# Mutating a minibinder against a lambda phage protein from Shewanella

The target was a lambda phage protein from Shewanella, or possibly one domain of it.

Target sequence: MPSKEIKTIGTDEYVSVNQLYNIPVGTAFNIQVQFMYGVRAHFGASKPPVETVAYRIIPALLTELYYVEQGSEELFLLGHAAPAHIQVEV

Starting minibinder: ESDEAKLRRFFTAHGATEDEINRPFDMTALPDDAPVDGMPPSDARQIRRAQRREARKILRALQ

Predicted structure:
């Protein structure tokens, strides 16, 4: 599967990866977070507020992909303390 | 060749720019408990440990 364009995830509001890359919710894909620190990741039915504590961390790593399995809810990301660069592979 | 040079070469080969190489390297050179402004300490520790583990893996592969 070819990789998609690199996108920047800011720190002001959560952004849906599925919407950003036109990936249907429930479709499996791999994501790589490239720089700086990483992202806050929230799987859910809607965009959470910036202050939510309901998130997990995806660290920025060049040697690993984070797998989003088939059937997952919509993935929302927020840059953690700094903007992040991401790329997906469907 | 130094560890720093090896890591820079690896990140450059994966498309990092000069600024992008320096930021991750600086992050991994600090102790696990060093603060990151705007980030809870436990999150910073998790990220640093992951990034440092990656750097060690890269260096072993490049020997």
């Amino acid at each position: 599967m070819p990789s998609k364009e690199i996108k920047t995830i800011g720190t002001d509001e959560y952004v849906s990866v599925n919407q950003l890359y036109n990936i249907p919710v429930g479709t499996a894909f791999n994501i790589q977070v490239q720089f700086m620190y990483g992202v806050r990741a929230h799987f859910g039915a809607s965009k959470p507020p910036v202050e939510t504590v309901a998130y997990r961390i995806i660290p920025a790593l060049l040697t690993e992909l984070y797998y989003v399995e088939q059937g997952s809810e919509e993935l929302f990301l927020l840059g953690h303390a700094a903007p992040a660069h991401i790329q997906v592979e469907v | 060749e130094s560890d720093e040079a090896k890591l820079r070469r690896f990140f450059t080969a994966h498309g990092a720019t000069e600024d992008e190489i320096n930021r991750p390297f600086d992050m991994t050179a600090l102790p696990d408990d060093a603060p990151v402004d705007g980030m809870p300490p436990s999150d910073a520790r998790q990220i640093r440990r992951a990034q440092r583990r990656e750097a060690r893996k890269i260096l072993r592969a490049l020997q």

Every structure and outcome described here was predicted by computation, and none was measured in a laboratory.

## M39A

The first candidate carried M39A in a binder loop, where Met39 had rested against the target's Tyr37, His80 and Ala81. The predicted effect was much weaker binding, so the starting design remained the parent, the design from which the next candidate was made. No reliable binding arrangement emerged. Alanine was probably too short to cover the surface that methionine had spanned.

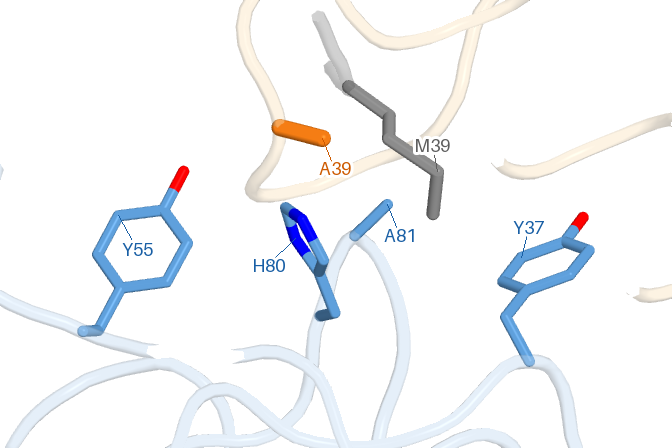
M39A laid onto the parent's pose, with the old side chain gray, the new one orange, and target residues Tyr37, Tyr55, His80 and Ala81 blue. Only one of the repeated predictions is pictured each time, with dashes for its possible hydrogen bonds; only those that persist from model to model count as bonds in the text.

## M27F and Q51M

M27F changed a methionine in binder helix 2 that touched target Tyr37, while Q51M replaced a helix 3 glutamine hydrogen-bonded to the backbone of target Met36 and Ala60. On this prediction, the pair made binding much stronger, and the candidate became the parent.

Both new side chains lay against Tyr37, which binder Val36 no longer touched. Binder Pro24 gained contact with target Met36, and the backbone of binder Gly38 hydrogen-bonded to target Arg40. Better nonpolar packing around Tyr37 may have outweighed the lost hydrogen bonds, though neither mutation could be credited alone.

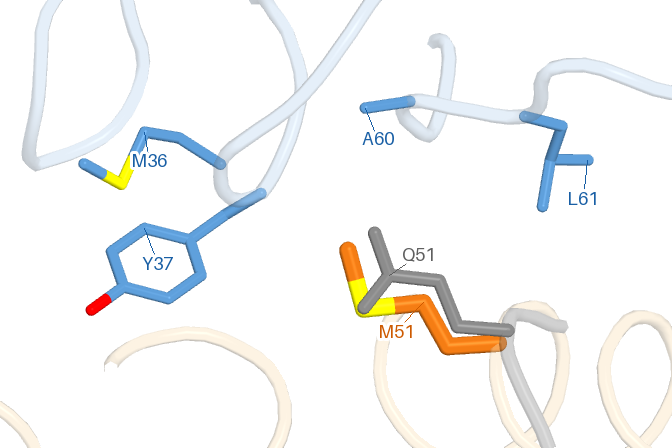
Q51M beside target Met36, Tyr37, Ala60 and Leu61.

## E54M

E54M replaced a helix 3 glutamate that leaned on target Leu61 and Thr63 and hydrogen-bonded to the Leu62 and Thr63 backbone and the Thr63 hydroxyl. The expectation was that it weakened binding greatly, and the parent was kept. Met54 touched Leu61 and Leu62 but made no hydrogen bonds, and binder Ala50 and Ile58 lost contact with target Leu61 and Thr63, respectively. Nonpolar contact apparently could not replace a polar partner for this target loop.

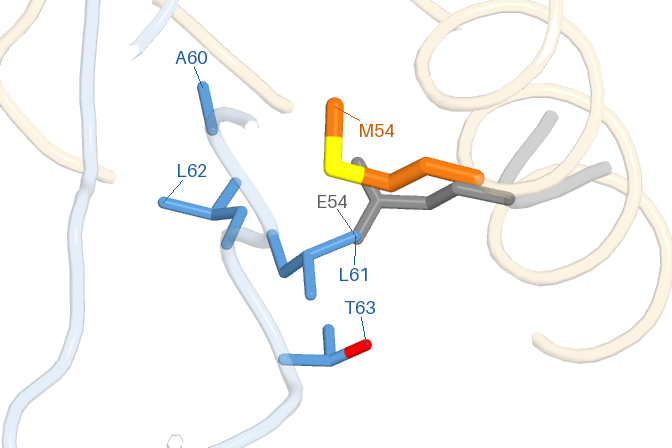
E54M beside target Ala60, Leu61, Leu62 and Thr63.

## M51W and E54N

M51W and E54N altered two helix 3 residues, the methionine against target Tyr37 and the glutamate bonded to target Leu62 and Thr63. The computed change in binding was a large decrease, and both were dropped. Trp51 found no consistent contact, while Asn54 kept only hydrogen bonding to the Thr63 side chain. A poorly fitting indole, the lost backbone bonds or both could have been responsible.

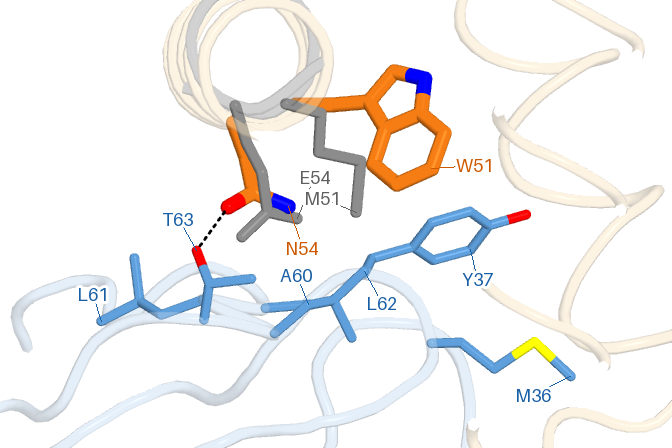
M51W and E54N with target Met36, Tyr37 and Ala60 through Thr63.

## A16L and R23L

A16L enlarged a binder loop residue lying on target Phe35, and R23L replaced a helix 2 arginine lying on target Met36. Together they yielded a binder predicted to grip far less firmly than the parent, which was retained. Leu23 still met Met36, but Leu16 had no stable partner, and binder Glu20 lost its hydrogen bond to target His85. Crowding near Phe35 was plausible, although removing arginine's charge might also have mattered.

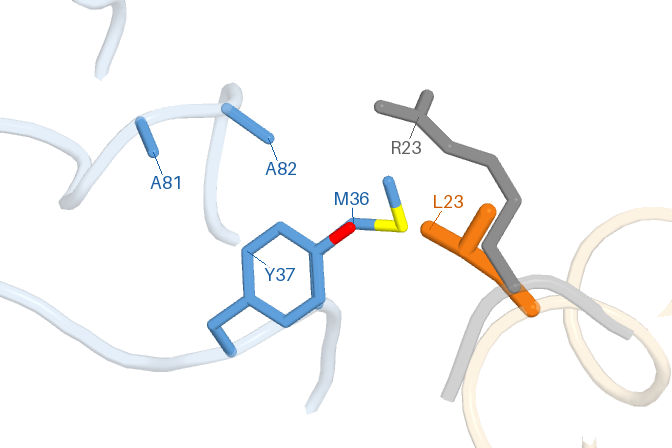
R23L near target Met36, Tyr37, Ala81 and Ala82.

## M51Q and E54Q

M51Q restored the binder's original glutamine in place of the methionine on target Tyr37, and E54Q neutralized the glutamate bonded to target Leu62 and Thr63. Carrying both, the binder was modelled to bind far worse, and the parent stood. Gln51 regained its bonds to the target backbone and Gln54 kept glutamate's contacts, while binder Gly38 lost its bond to target Arg40. Plentiful hydrogen bonds seemed unable to offset the loss of methionine's packing, glutamate's charge or both.

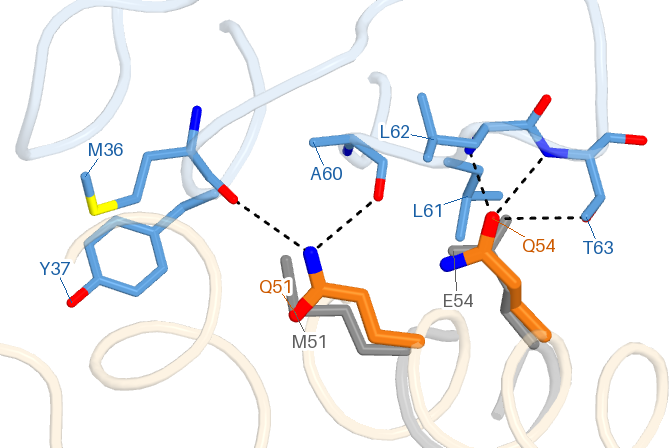
M51Q and E54Q with target Met36, Tyr37 and Ala60 through Thr63.

## I47F

I47F introduced an aromatic ring into binder helix 3, where Ile47 had nestled against target Tyr37 and Ile57. The predicted effect was far weaker binding, and the mutation was discarded. The candidate could not be placed on the target with confidence. A space suited to compact, branched isoleucine may have been too tight for a rigid ring.

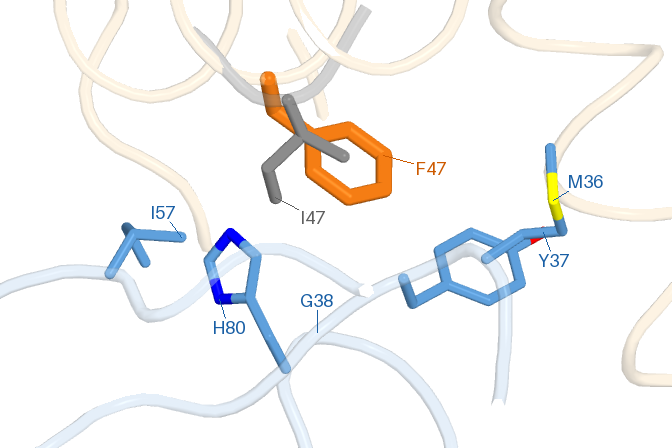
I47F among target Met36, Tyr37, Gly38, Ile57 and His80.

## M51Y

M51Y exchanged the helix 3 methionine touching target Tyr37 for tyrosine. On this prediction, binding became much weaker, so methionine stayed. Tyr51 hydrogen-bonded to the backbone of target Met36 and Tyr37 and touched Ala60 and Leu61, but binder Pro24 and Ala50 lost their contacts with Met36 and Leu61. Accommodating the long aromatic side chain may have disturbed the surrounding fit.

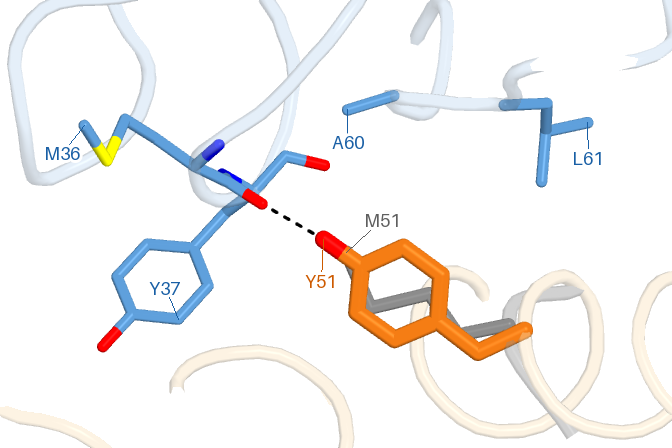
M51Y beside target Met36, Tyr37, Ala60 and Leu61.

## F27Y and I47T

F27Y and I47T brought hydroxyl groups to binder helices 2 and 3, where both old residues touched target Tyr37 and Ile47 also met target Ile57. The expectation was that they weakened binding severely, and neither was kept. With no dependable model of the complex, contacts offered no explanation. Burying polar groups in this nonpolar cluster could have been costly, as could shrinking residue 47.

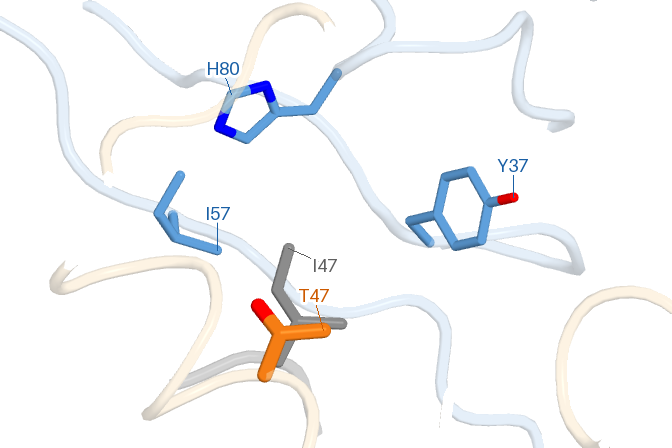
I47T laid onto the parent's pose, with target Tyr37, Ile57 and His80.

## F27H and E54Q

F27H replaced the binder's phenyl ring on target Tyr37, and E54Q changed the glutamate bonded to target Leu62 and Thr63. The computed change in binding was a steep decrease, leaving the parent in place. His27 still touched Tyr37, and Gln54 held the backbone bonds but lost the one to the Thr63 hydroxyl. Either the more polar ring or the missing carboxylate might have accounted for the decline.

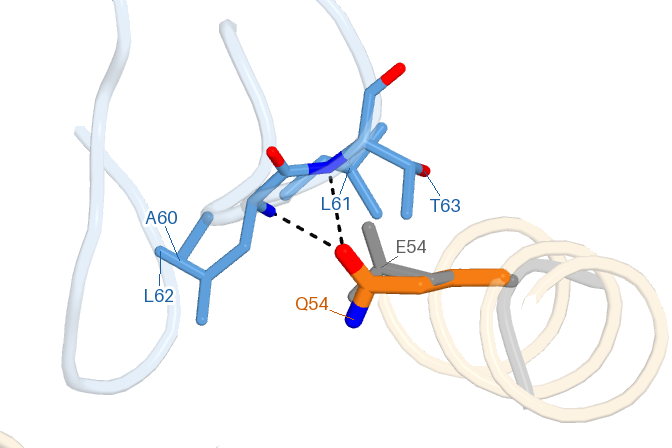
E54Q beside target Ala60, Leu61, Leu62 and Thr63.

## F27L

F27L put an aliphatic side chain in place of the helix 2 phenylalanine on target Tyr37. It yielded a binder predicted to grip less firmly than the parent, so Phe27 remained. Leu27 still reached Tyr37, and binder Val36 and Glu20 gained contacts with target Tyr37 and Met36, respectively. This single change suggested that phenylalanine's broad aromatic face suited the tyrosine better than leucine did.

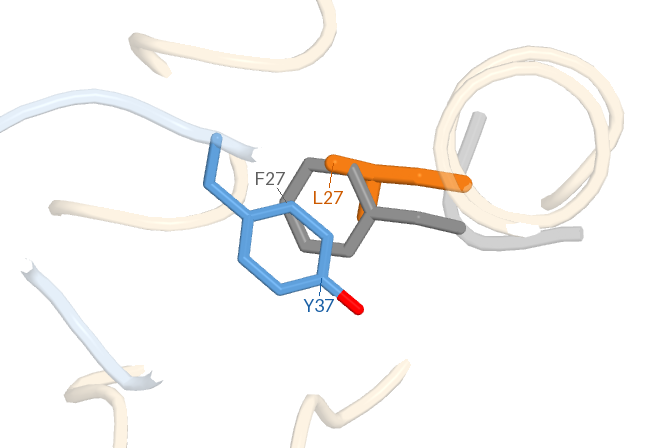
F27L next to target Tyr37.

## M51N

M51N placed a short amide in binder helix 3, where methionine had reached target Tyr37. Carrying it, the binder was expected to bind far worse than the parent and was set aside. Asn51 only grazed target Met36 and Ala60, and binder Ala50 parted from target Leu61. Asparagine probably lacked the reach to fill this site or bond across it.

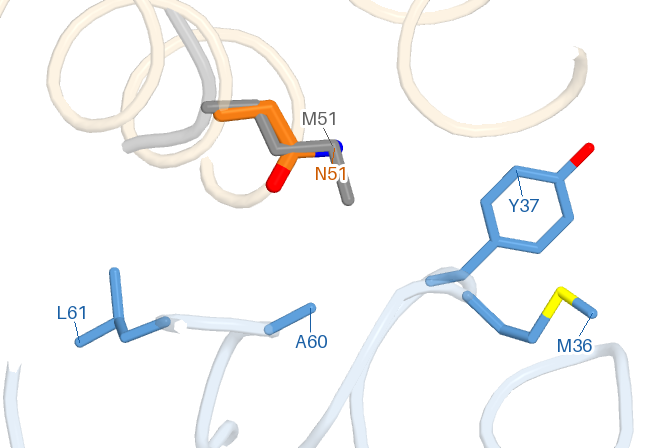
M51N beside target Met36, Tyr37, Ala60 and Leu61.

## A16S and E20I

A16S and E20I changed two binder residues resting on target Phe35, the loop alanine and a helix 2 glutamate that also hydrogen-bonded to target His85. The predicted effect was much weaker binding, and the parent was unchanged. No trustworthy pose was obtained, so the cause stayed uncertain. Serine may have been too polar beside Phe35, or beta-branched isoleucine may have sat poorly in the helix.

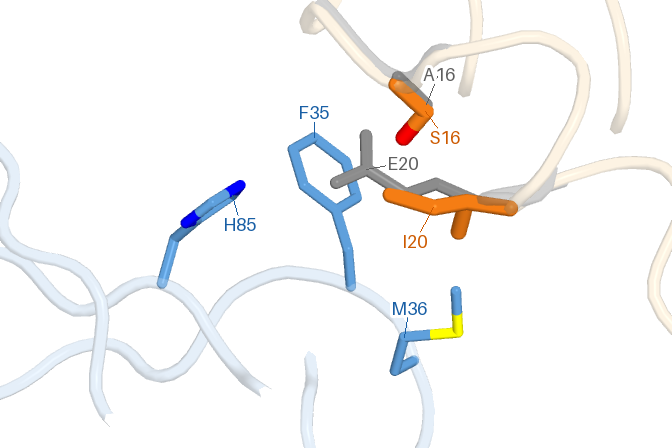
A16S and E20I laid onto the parent's pose, with target Phe35, Met36 and His85.

## P24R

P24R replaced a proline in binder helix 2 that touched target Met36. On this prediction, binding became stronger, and the candidate was adopted as the parent, carrying M27F and Q51M with it.

Arg24 lay along target Phe35 and hydrogen-bonded to the backbone of target Ala60. Binder Phe10, Glu20 and Ile47 gained contacts with target Thr63, Met36 and Pro59, respectively. Arginine's length probably let it combine packing with a bond beyond proline's reach, and removing proline may also have relaxed the helix.

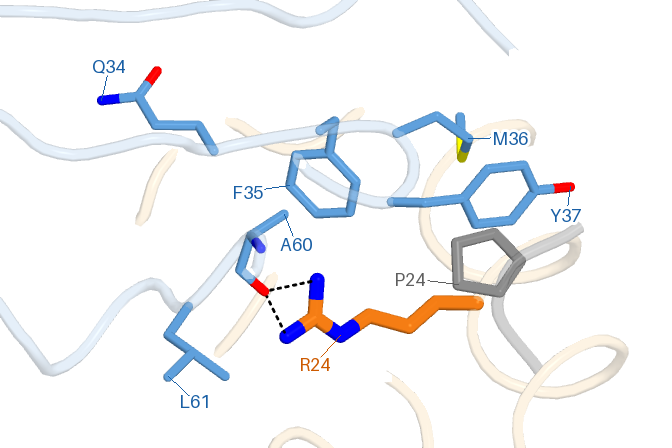
P24R with target Gln34 through Tyr37, Ala60 and Leu61.

## E54D

E54D shortened the helix 3 acid that touched target Leu61 and bonded to Leu62 and Thr63. The expectation was that it left binding essentially unchanged, and the parent kept glutamate. Asp54 reproduced the packing and hydrogen bonds, with small contact shifts elsewhere. Set beside the methionine and amide candidates, this suggested that the carboxylate mattered more than its exact reach.

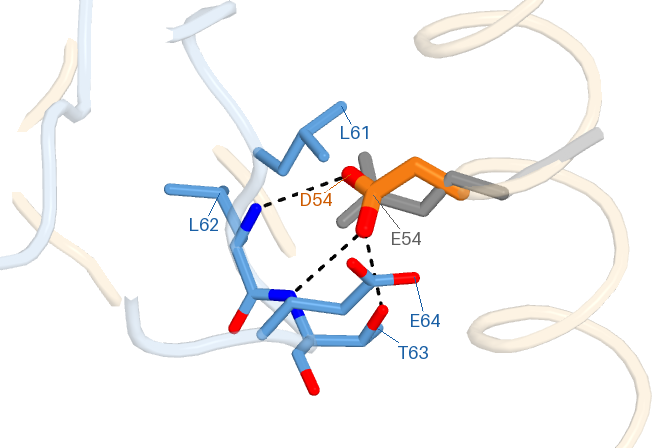
E54D beside target Leu61, Leu62, Thr63 and Glu64.

## M51H

M51H replaced the helix 3 methionine, which in this parent touched target Tyr37 and Ala60. The computed change in binding was negligible, and the mutation was not adopted. His51 stayed against Tyr37 and hydrogen-bonded to the backbone of both target residues. Its intermediate size may have allowed a fit that asparagine and tyrosine missed, although those had been tried in a parent without Arg24.

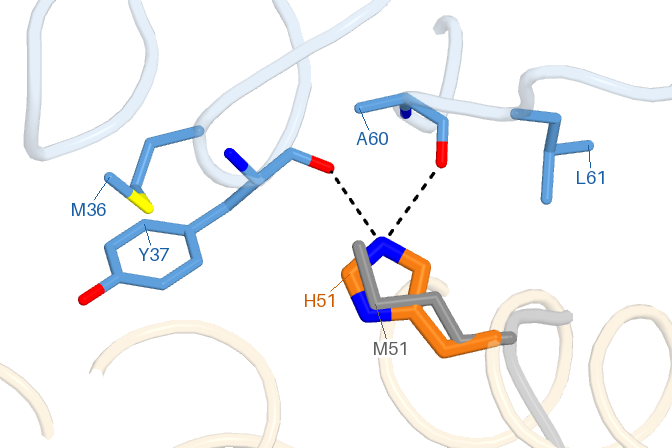
M51H beside target Met36, Tyr37, Ala60 and Leu61.

## F10Y

F10Y added a hydroxyl to the phenylalanine in binder helix 1 that touched target Thr63. It yielded a binder predicted to grip about as firmly as the parent, which was retained. Tyr10 made the same contact and no others changed, so the hydroxyl presumably neither found a target partner nor got in the way.

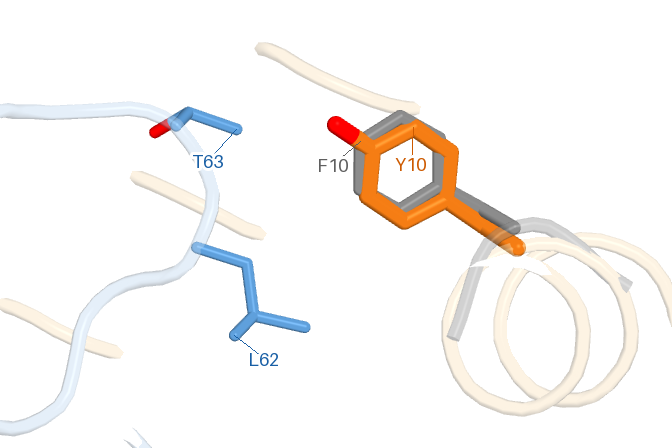
F10Y near target Leu62 and Thr63.

## E20H

E20H replaced the helix 2 glutamate that lay on target Phe35 and Met36 and bonded to His85. Carrying it, the binder was modelled to bind much like the parent, and Glu20 stayed. His20 preserved the packing without the hydrogen bond, and binder Arg24 lost contact with Phe35. The bond to His85 appeared dispensable.

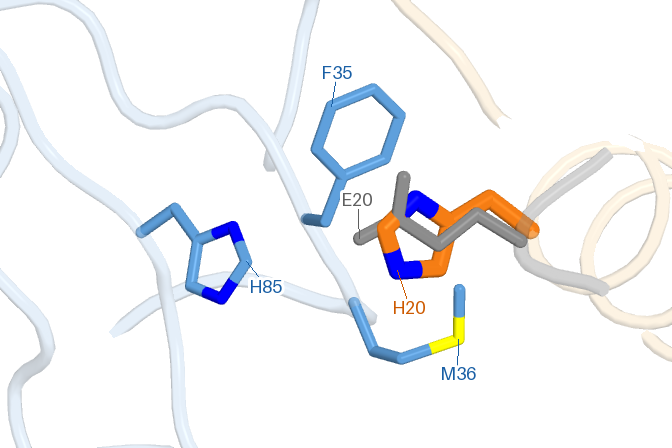
E20H beside target Phe35, Met36 and His85.

## E20L

E20L substituted leucine for the same binder glutamate next to target Phe35, Met36 and His85. The predicted effect was binding neither appreciably stronger nor weaker, and the parent was kept. Leu20 covered Phe35 and Met36 without bonding to His85, implying that packing sufficed here. The earlier result with A16S and E20I therefore probably arose from something other than losing the acid, though the parents differed.

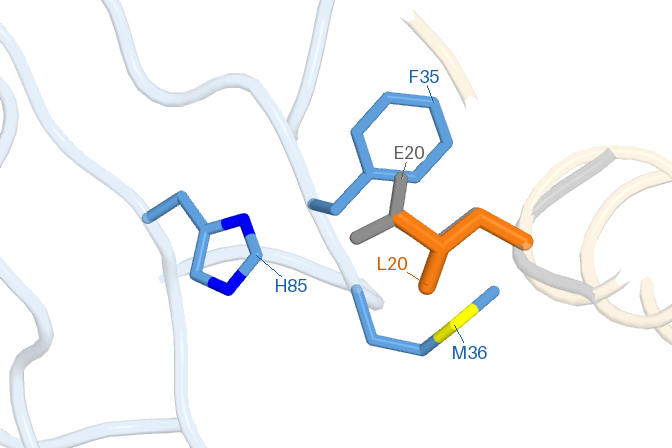
E20L beside target Phe35, Met36 and His85.

## The resulting design and the target's preferences

The best design carried P24R, M27F and Q51M. Its interface was modelled with confidence, and it was predicted to bind far better than the starting minibinder.

Final sequence: ESDEAKLRRFFTAHGATEDEINRRFDFTALPDDAPVDGMPPSDARQIRRAMRREARKILRALQ

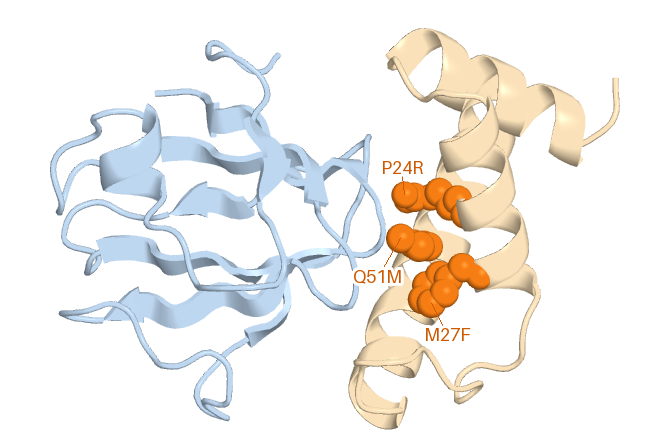
The final complex, with the target pale blue, the binder pale orange, and the side chains introduced by P24R, M27F and Q51M as orange spheres.

The predictions favored a closely fitted, largely nonpolar cluster around target Tyr37, built from binder Phe27, Met39, Ile47 and Met51. Position 27 did best with a phenyl ring, 39 with a long side chain and 47 with a compact hydrophobic one. Position 51 suited a medium-sized residue that still touched Tyr37, either methionine or histidine.

They also favored polar partners for the target's loop from Ala60 to Thr63: arginine at binder position 24 to reach the Ala60 backbone, and glutamate or aspartate at 54 to hold Leu62 and Thr63. Binder positions 10 and 20 were more permissive, accepting tyrosine at the former and histidine or leucine at the latter.

The binder substitutions to avoid, by these predictions, were alanine at 39, phenylalanine at 47, tyrosine or asparagine at 51, methionine at 54 and, less severely, leucine at 27. Replacements for Ala16 and Arg23, polar rings at 27 and amides at 54 fared poorly only in paired mutations, as did Ile20, Thr47 and Trp51, so their individual costs remained unresolved.